The target is a lipocalin family protein from Sphingobacteriaceae.

Target sequence: MASQKPIKMSRLVGLWFSAGLIIWCTAFRADPEFNAVQWSQTWLSRCFDPFSDNIKLKKWELSISNEGFFRLRKYFPNGKQEYFSFYLKRFDDMNYIGTTEAGTILLKTKNQDIIVQTYNDPKGNIDSMTNILPLPVKNIEPEQLDSLQHTLASLKQGYN

Starting minibinder: MKEILVYNSGKRFRFDNFEEFLESLLEELQRALEEDGKDPKEDFRRFKIMLRLLLRLMEREEEQ

The predicted pose of the binder on its target:
Amino acid sequence: MASQKPIKMSRLVGLWFSAGLIIWCTAFRADPEFNAVQWSQTWLSRCFDPFSDNIKLKKWELSISNEGFFRLRKYFPNGKQEYFSFYLKRFDDMNYIGTTEAGTILLKTKNQDIIVQTYNDPKGNIDSMTNILPLPVKNIEPEQLDSLQHTLASLKQGYN
Amino acid sequence: MKEILVYNSGKRFRFDNFEEFLESLLEELQRALEEDGKDPKEDFRRFKIMLRLLLRLMEREEEQ
């Protein structure tokens, strides 16, 4: 008949330490309320200027997936669409020029990692790659540019 | 003329007006063309970045 030994104090302490470590790690992950993807998507969407290219866009959609896939689709009044996409792990640098009331953000990749596609373009559709994505924006504060650069750089590192 | 804000690689620059921005751009070009013992390739790279920014600024002004 096999005898059952009581759980030794060292095993019980180990279980409690392991449970405490797991709770500690999950609590630290839960403490920061900052969501870099959500912040970047929300801020860019809020300041995006739909009066780009001398035409007010009929509609536009800007999203960043949790996997770091940036997408921008522009819908023009004549039915043309422009689609831009890239993975944030390819993000290299950010520029801006303008005033605080209106300007252009340039999102840059080191290589030709930005997909550019057009649809229903009367002059013919394109499907190409580029390394600079211009984003017209309005009503920005200079500190928000620092926040965006830092956030995109942090997201890049997290995906690589 | 309105103040021009430039952001490049984590640094913010302000110019009181468009003329001040142009003067800064010309200084970058002059440094890229002069032999001063620094890195001419880097000087020219910076000039190209500033020139691209100028072109974007002019495109936005034409749209308004």

All structures and binding outcomes here were computed, not measured.

## Round 1

Changing binder glutamate 3 to methionine and serine 9 to threonine sent computed binding far down. Both sat in loops, where Glu3 had grazed target Gly98 and Thr99, and Ser9 had hydrogen-bonded to target Asp93. The variant could not be placed reliably, leaving the cause unclear.

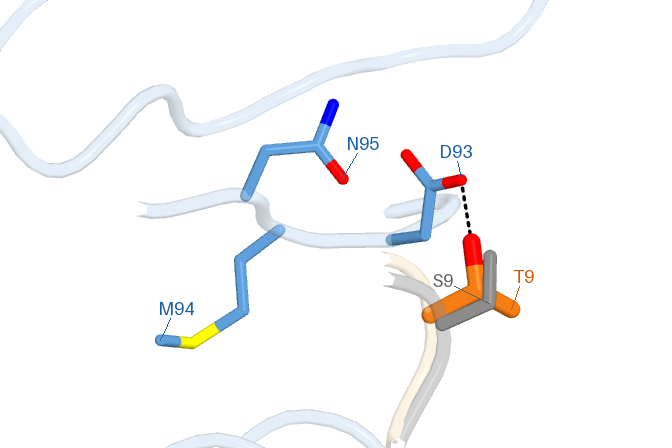
Serine 9 to threonine near target Asp93, Met94 and Asn95, with the old side chain gray, the new one orange and target residues blue. These views use one predicted model apiece and draw its polar contacts as dashes; the text counts only contacts that most of the models share.

## Round 2

Tyrosine 7 to phenylalanine, asparagine 8 to leucine and phenylalanine 13 to tyrosine scored far above the starting design, and this became the parent sequence. On the first strand, Phe7 lost the hydrogen bond to target Asp146 but kept the backbone pairing with Tyr96 and the contacts with Met94, Tyr96, Leu145, Asp146 and Gln149, suggesting that the ring mattered more than its hydroxyl. Leu8 gave up a hydrogen bond to target Asn95, and position 13 had no lasting contact either way. Binder Leu53 gained contact with target Leu106, but no single substitution can be credited.

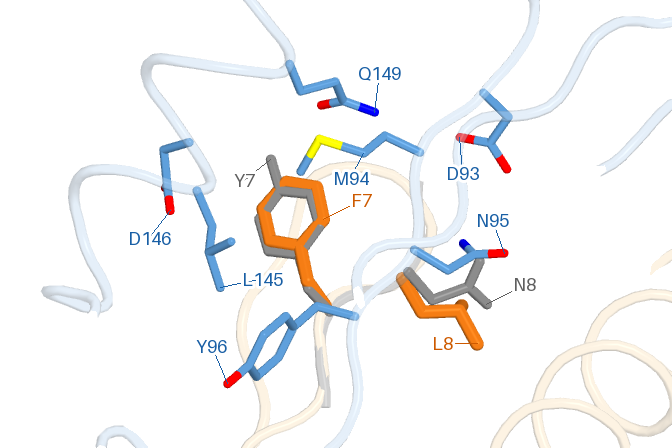
Tyrosine 7 to phenylalanine and asparagine 8 to leucine, with target Met94, Asn95, Tyr96 and Asp146.

## Round 3

The calculation strongly disfavored arginine 14 to histidine, leucine 53 to methionine and glutamine 64 to glutamate. His14 settled against target Pro142, while Glu64 lost a faint contact with Asn54. On the second helix, Met53 kept target Asn95 and Ile97 but lost Leu106, so branched leucine may fit this patch better.

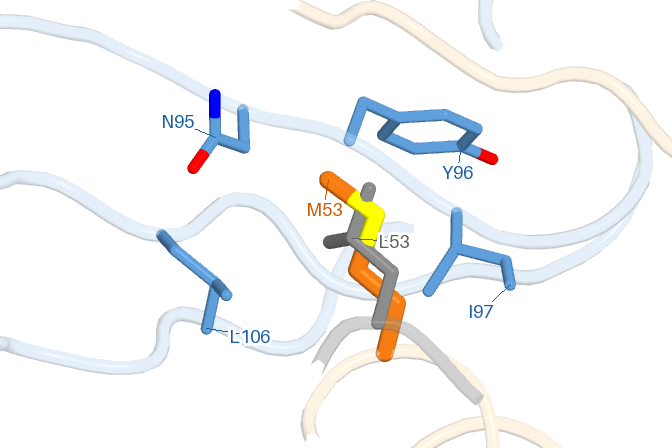
Leucine 53 to methionine among target Asn95, Ile97 and Leu106.

## Round 4

With phenylalanine 21 to tryptophan and glutamine 64 to glutamate, the binder was much less likely to bind, by the model. Phe21, on the first helix, had rested against target Ile97. A larger ring might crowd that spot, but there was no dependable pose to check.

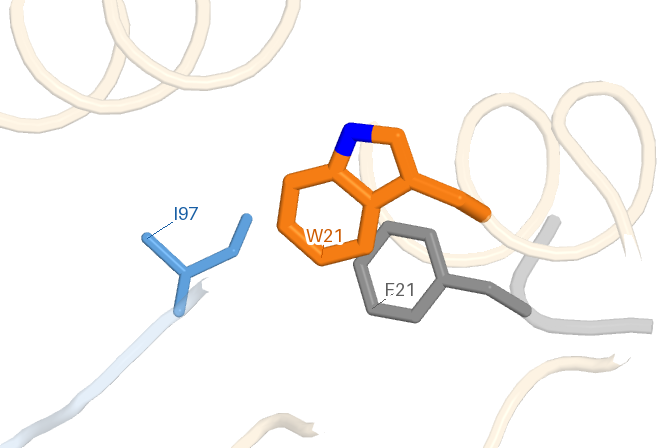
Phenylalanine 21 to tryptophan beside target Ile97.

## Round 5

Phenylalanine 7 to threonine with glutamate 63 to tyrosine was far inferior by the score. Thr7 held on to target Tyr96 but lost Met94, Leu145, Asp146 and Gln149, probably because it was too short to replace the ring. Tyr63 left the target's Ser52 to Asn54 loop for Thr99.

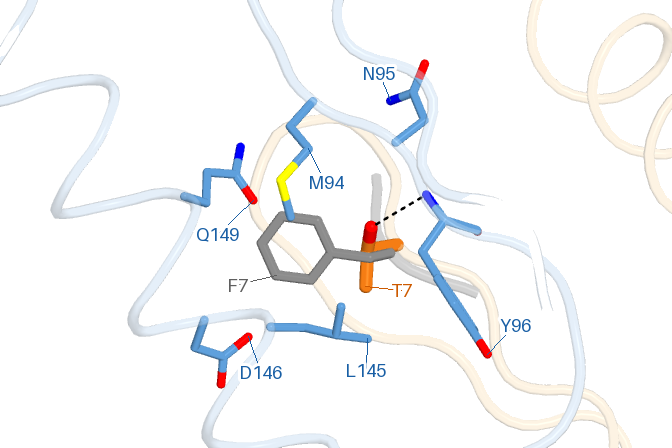
Phenylalanine 7 to threonine, with target Met94, Tyr96, Leu145 and Gln149.

## Round 6

Computed binding fell sharply with phenylalanine 7 to leucine, arginine 52 to glutamine and leucine 53 to glutamate. Leu7 retained target Tyr96 and Gln149 but not Met94, Leu145 or Asp146. Gln52 no longer reached target Leu106 and Ile132, and Glu53 traded leucine's contacts for a hydrogen bond to Thr104. The binder shifted, plausibly because both strand and helix had lost nonpolar contact.

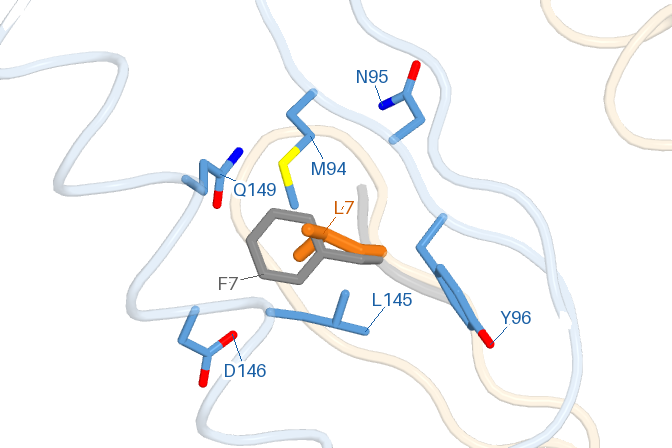
Phenylalanine 7 to leucine, with target Met94, Tyr96, Leu145 and Gln149.

## Round 7

Arginine 56 to glutamine and arginine 60 to methionine scored far below the parent sequence. On the second helix, Arg56 had lain against target Leu106 and Pro134, while Arg60 had formed a salt bridge with Asp49 and a hydrogen bond to the Gly103 backbone. Methionine's side chain can replace neither bond, which may help explain why no trustworthy pose emerged.

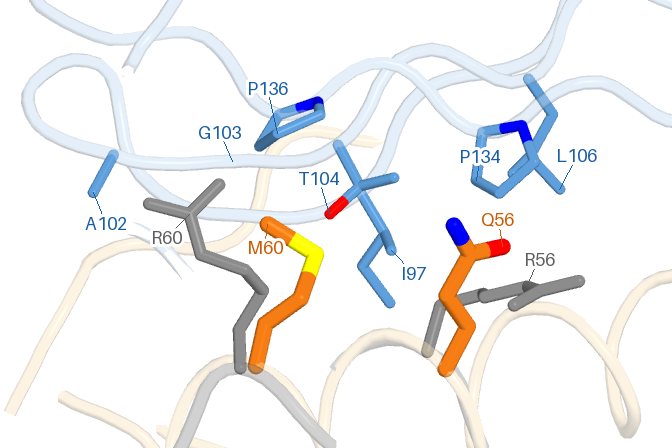
Arginine 56 to glutamine and arginine 60 to methionine, laid onto the parent's pose near target Gly103, Leu106 and Pro134.

## Round 8

Arginine 12 to asparagine plus isoleucine 49 to tyrosine was heavily disfavored by the calculation. On the second strand, Asn12 hydrogen-bonded to the backbone of target Pro142 but lost arginine's contact with Glu143 and its salt bridge to Asp146. Tyr49 reached target Leu106, apparently without making up for the losses.

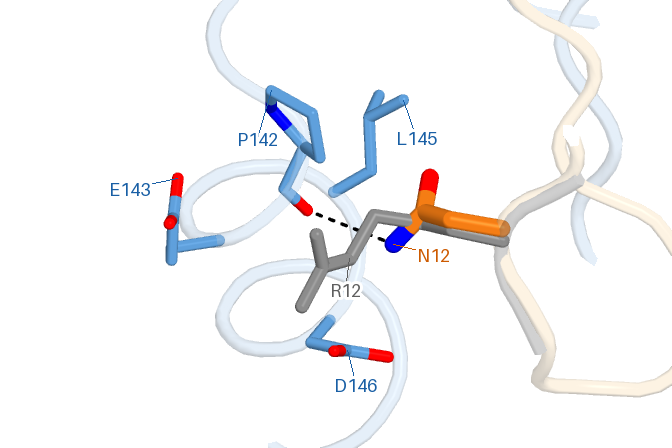
Arginine 12 to asparagine beside target Pro142, Glu143 and Asp146.

## Round 9

After phenylalanine 21 to aspartate and leucine 57 to valine, computed binding went down. Both original residues, one on each helix, had covered target Ile97. In the shifted pose, Asp21 made no lasting contact and Val57 only brushed target Gly98 and Thr99. Ile97 seems to need nonpolar partners with enough reach.

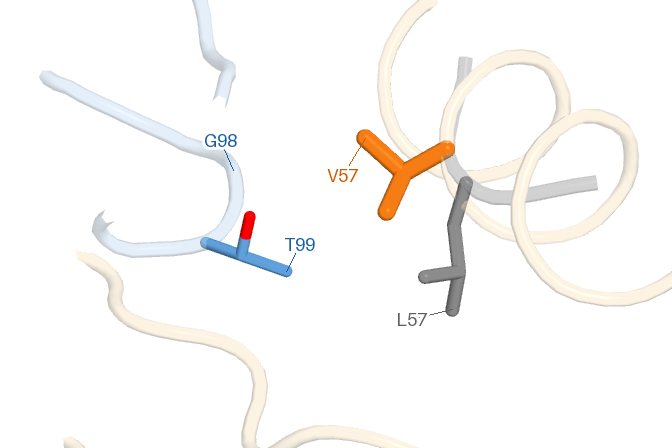
Leucine 57 to valine near target Gly98 and Thr99, with the old binder laid onto the new pose.

## Round 10

Glutamate 3 to glutamine, leucine 5 to phenylalanine and arginine 12 to glutamate proved far inferior by the score. Gln3 stayed peripheral, and Phe5 kept the backbone pairing with target Gly98 while adding Leu145. Glu12 retained only target Pro142. The charge reversal is the likeliest cause, since it broke the salt bridge and put an acid near target Glu143 and Asp146.

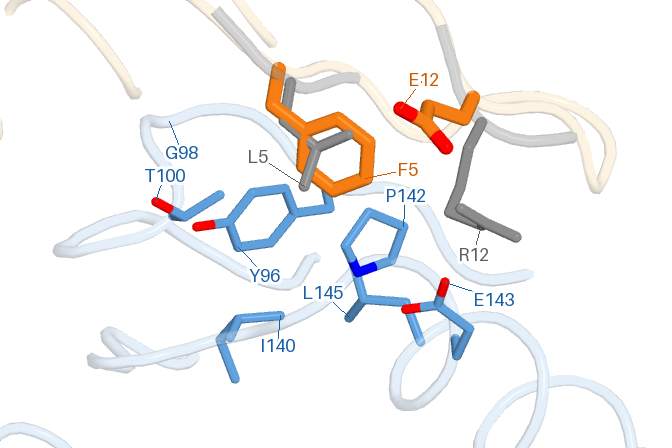
Leucine 5 to phenylalanine and arginine 12 to glutamate, with target Tyr96, Pro142, Glu143 and Leu145.

## Round 11

The model rated phenylalanine 21 to tryptophan, glutamate 62 to aspartate and glutamate 63 to glutamine as far less likely to bind. The two glutamates had ended the second helix beside the target's Ser52 to Asn54 loop. As in round 4, a Trp21 variant had no reliable pose, which casts suspicion on the tryptophan without isolating it.

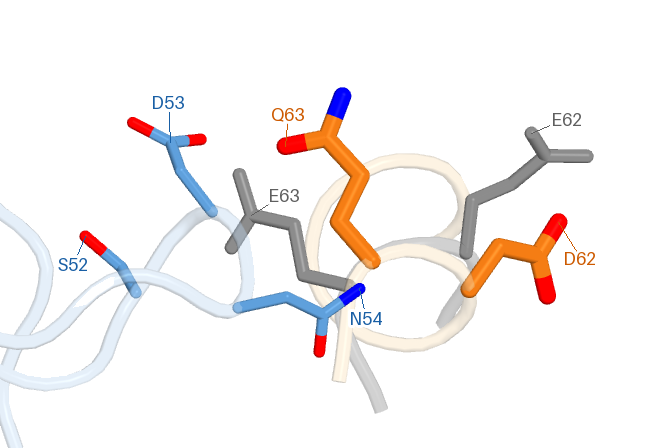
Glutamate 62 to aspartate and glutamate 63 to glutamine, laid onto the parent's pose by target Ser52, Asp53 and Asn54.

## Round 12

Glutamate 42 to lysine with leucine 55 to aspartate raised computed binding, and the variant became the parent sequence. Neither position on the second helix touched the target consistently, before or after, so the contacts do not explain the gain.

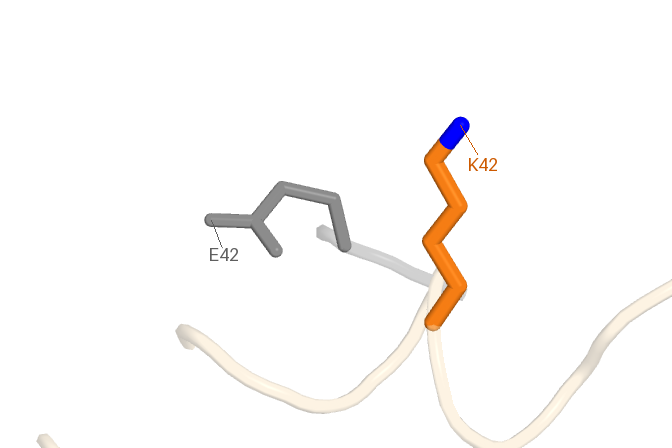
Glutamate 42 to lysine, with the old binder laid onto the new pose and no target residue close enough to draw.

## Round 13

Lysine 2 to proline and leucine 53 to glutamate scored far below the new parent sequence. Pro2 kept only a faint touch on target Thr99. Glu53 still met target Ile97 and hydrogen-bonded to Thr104, but lost Asn95 and Leu106. The binder moved, pulling its Arg52 off target Ile132 and its Arg56 off Leu106, as might be expected with a charge on a greasy patch.

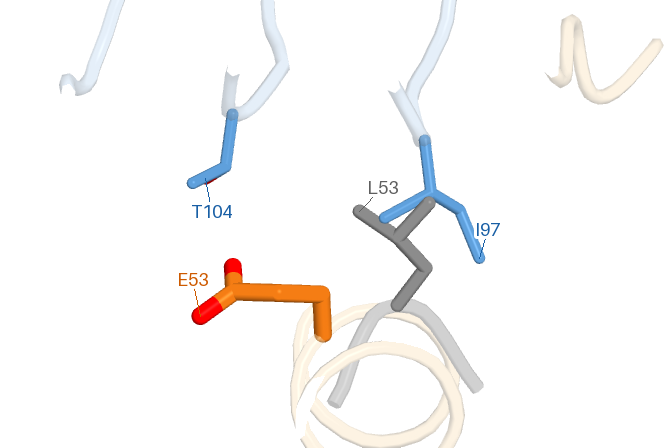
Leucine 53 to glutamate by target Ile97 and Thr104, with the old binder laid onto the new pose.

## Round 14

Leucine 22 to lysine, aspartate 36 to asparagine and arginine 46 to asparagine were disfavored by the calculation. None of these positions made lasting target contact in either design. An effect on the binder's own fold is possible, but the interface offers no explanation.

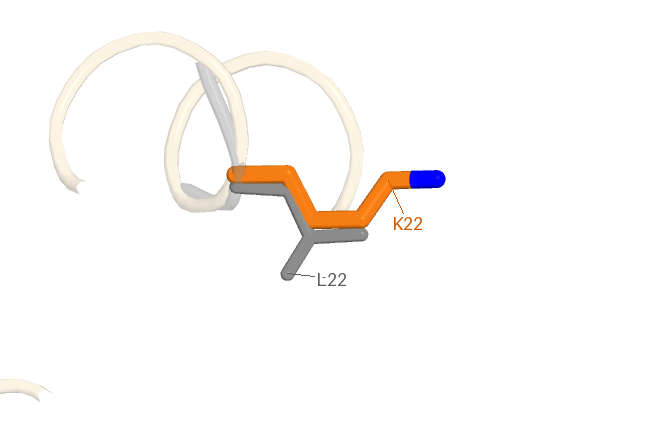
Leucine 22 to lysine, with no target residue close enough to draw.

## Round 15

Computed binding dropped steeply with leucine 22 to lysine and arginine 60 to lysine. Lys22 again stayed off the target. Lys60 lost the salt bridge to target Asp49 and the hydrogen bond to Gly103, only skimming Ala102 as the pose shifted. Positive charge alone seems insufficient here, although Lys22 may have contributed.

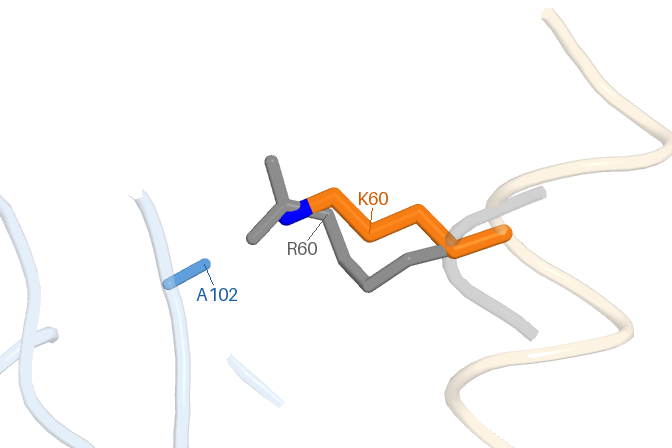
Arginine 60 to lysine near target Ala102, with the old binder laid onto the new pose.

## Round 16

Glutamate 3 to proline, arginine 46 to asparagine and leucine 53 to glutamate made the binder much less likely to bind, by the model. Pro3 remained marginal, and Asn46 gained a hydrogen bond to target Asn95. Glu53 again turned to target Thr104 in a displaced pose, and the new polar bonds apparently could not replace leucine's contacts with Ile97 and Leu106.

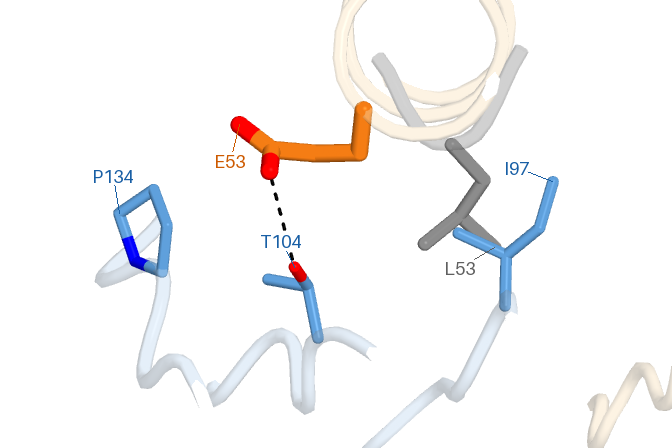
Leucine 53 to glutamate with target Ile97, Thr104 and Pro134, the old binder laid onto the new pose.

## Round 17

Leucine 26 to isoleucine with leucine 53 to glutamate was far inferior by the score. Position 26, on the first helix, stayed away from the target. Glu53 once more bonded to target Thr104, and the shifted binder lost contact between its Ile4 and target Ile97. With so mild a companion substitution, the glutamate is the probable cause.

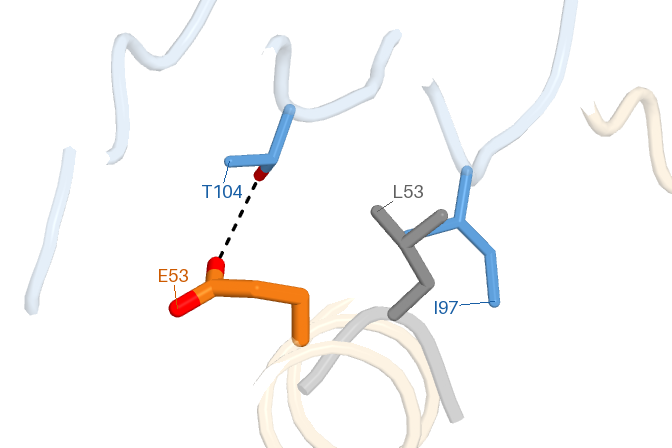
Leucine 53 to glutamate near target Ile97 and Thr104, with the old binder laid onto the new pose.

## What the predictions favor

The best design came from round 12 and carried Phe7, Leu8, Tyr13, Lys42 and Asp55. It scored far above the start, with a confidently predicted interface.

Final sequence: MKEILVFLSGKRYRFDNFEEFLESLLEELQRALEEDGKDPKKDFRRFKIMLRLLDRLMEREEEQ

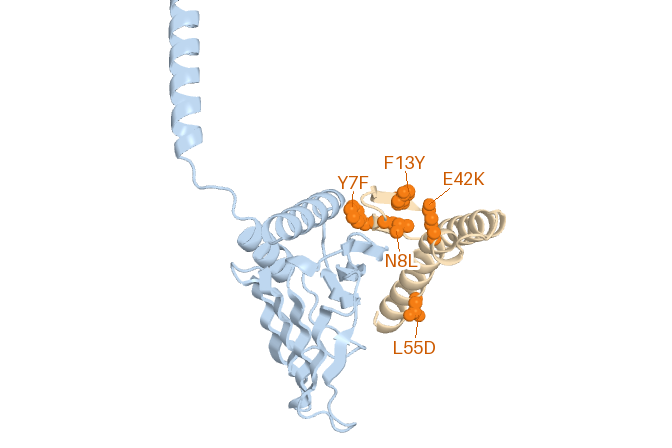
The final complex, with the target pale blue, the binder pale orange and side chains that differ from the start as orange spheres.

The predictions favor a binder strand that pairs through positions 5 and 7 with the backbone of target Gly98 and Tyr96, and an aromatic ring at 7 reaching Met94, Leu145 and Gln149. They favor nonpolar cover for target Ile97 from binder Ile4, Val6, Phe21, Leu53 and Leu57, with Leu53 also meeting Leu106. Around that center, arginines suit binder positions 12 and 60, opposite target Asp146 and Asp49, and positions 52 and 56, where their long side chains lie against target Ile132, Leu106 and Pro134.

Substitutions always came in groups, so individual effects are inferred. The patterns argue against glutamate at binder position 53, tryptophan or aspartate at 21, smaller nonaromatic residues at 7, and replacing Arg12 or Arg60, even with lysine at 60.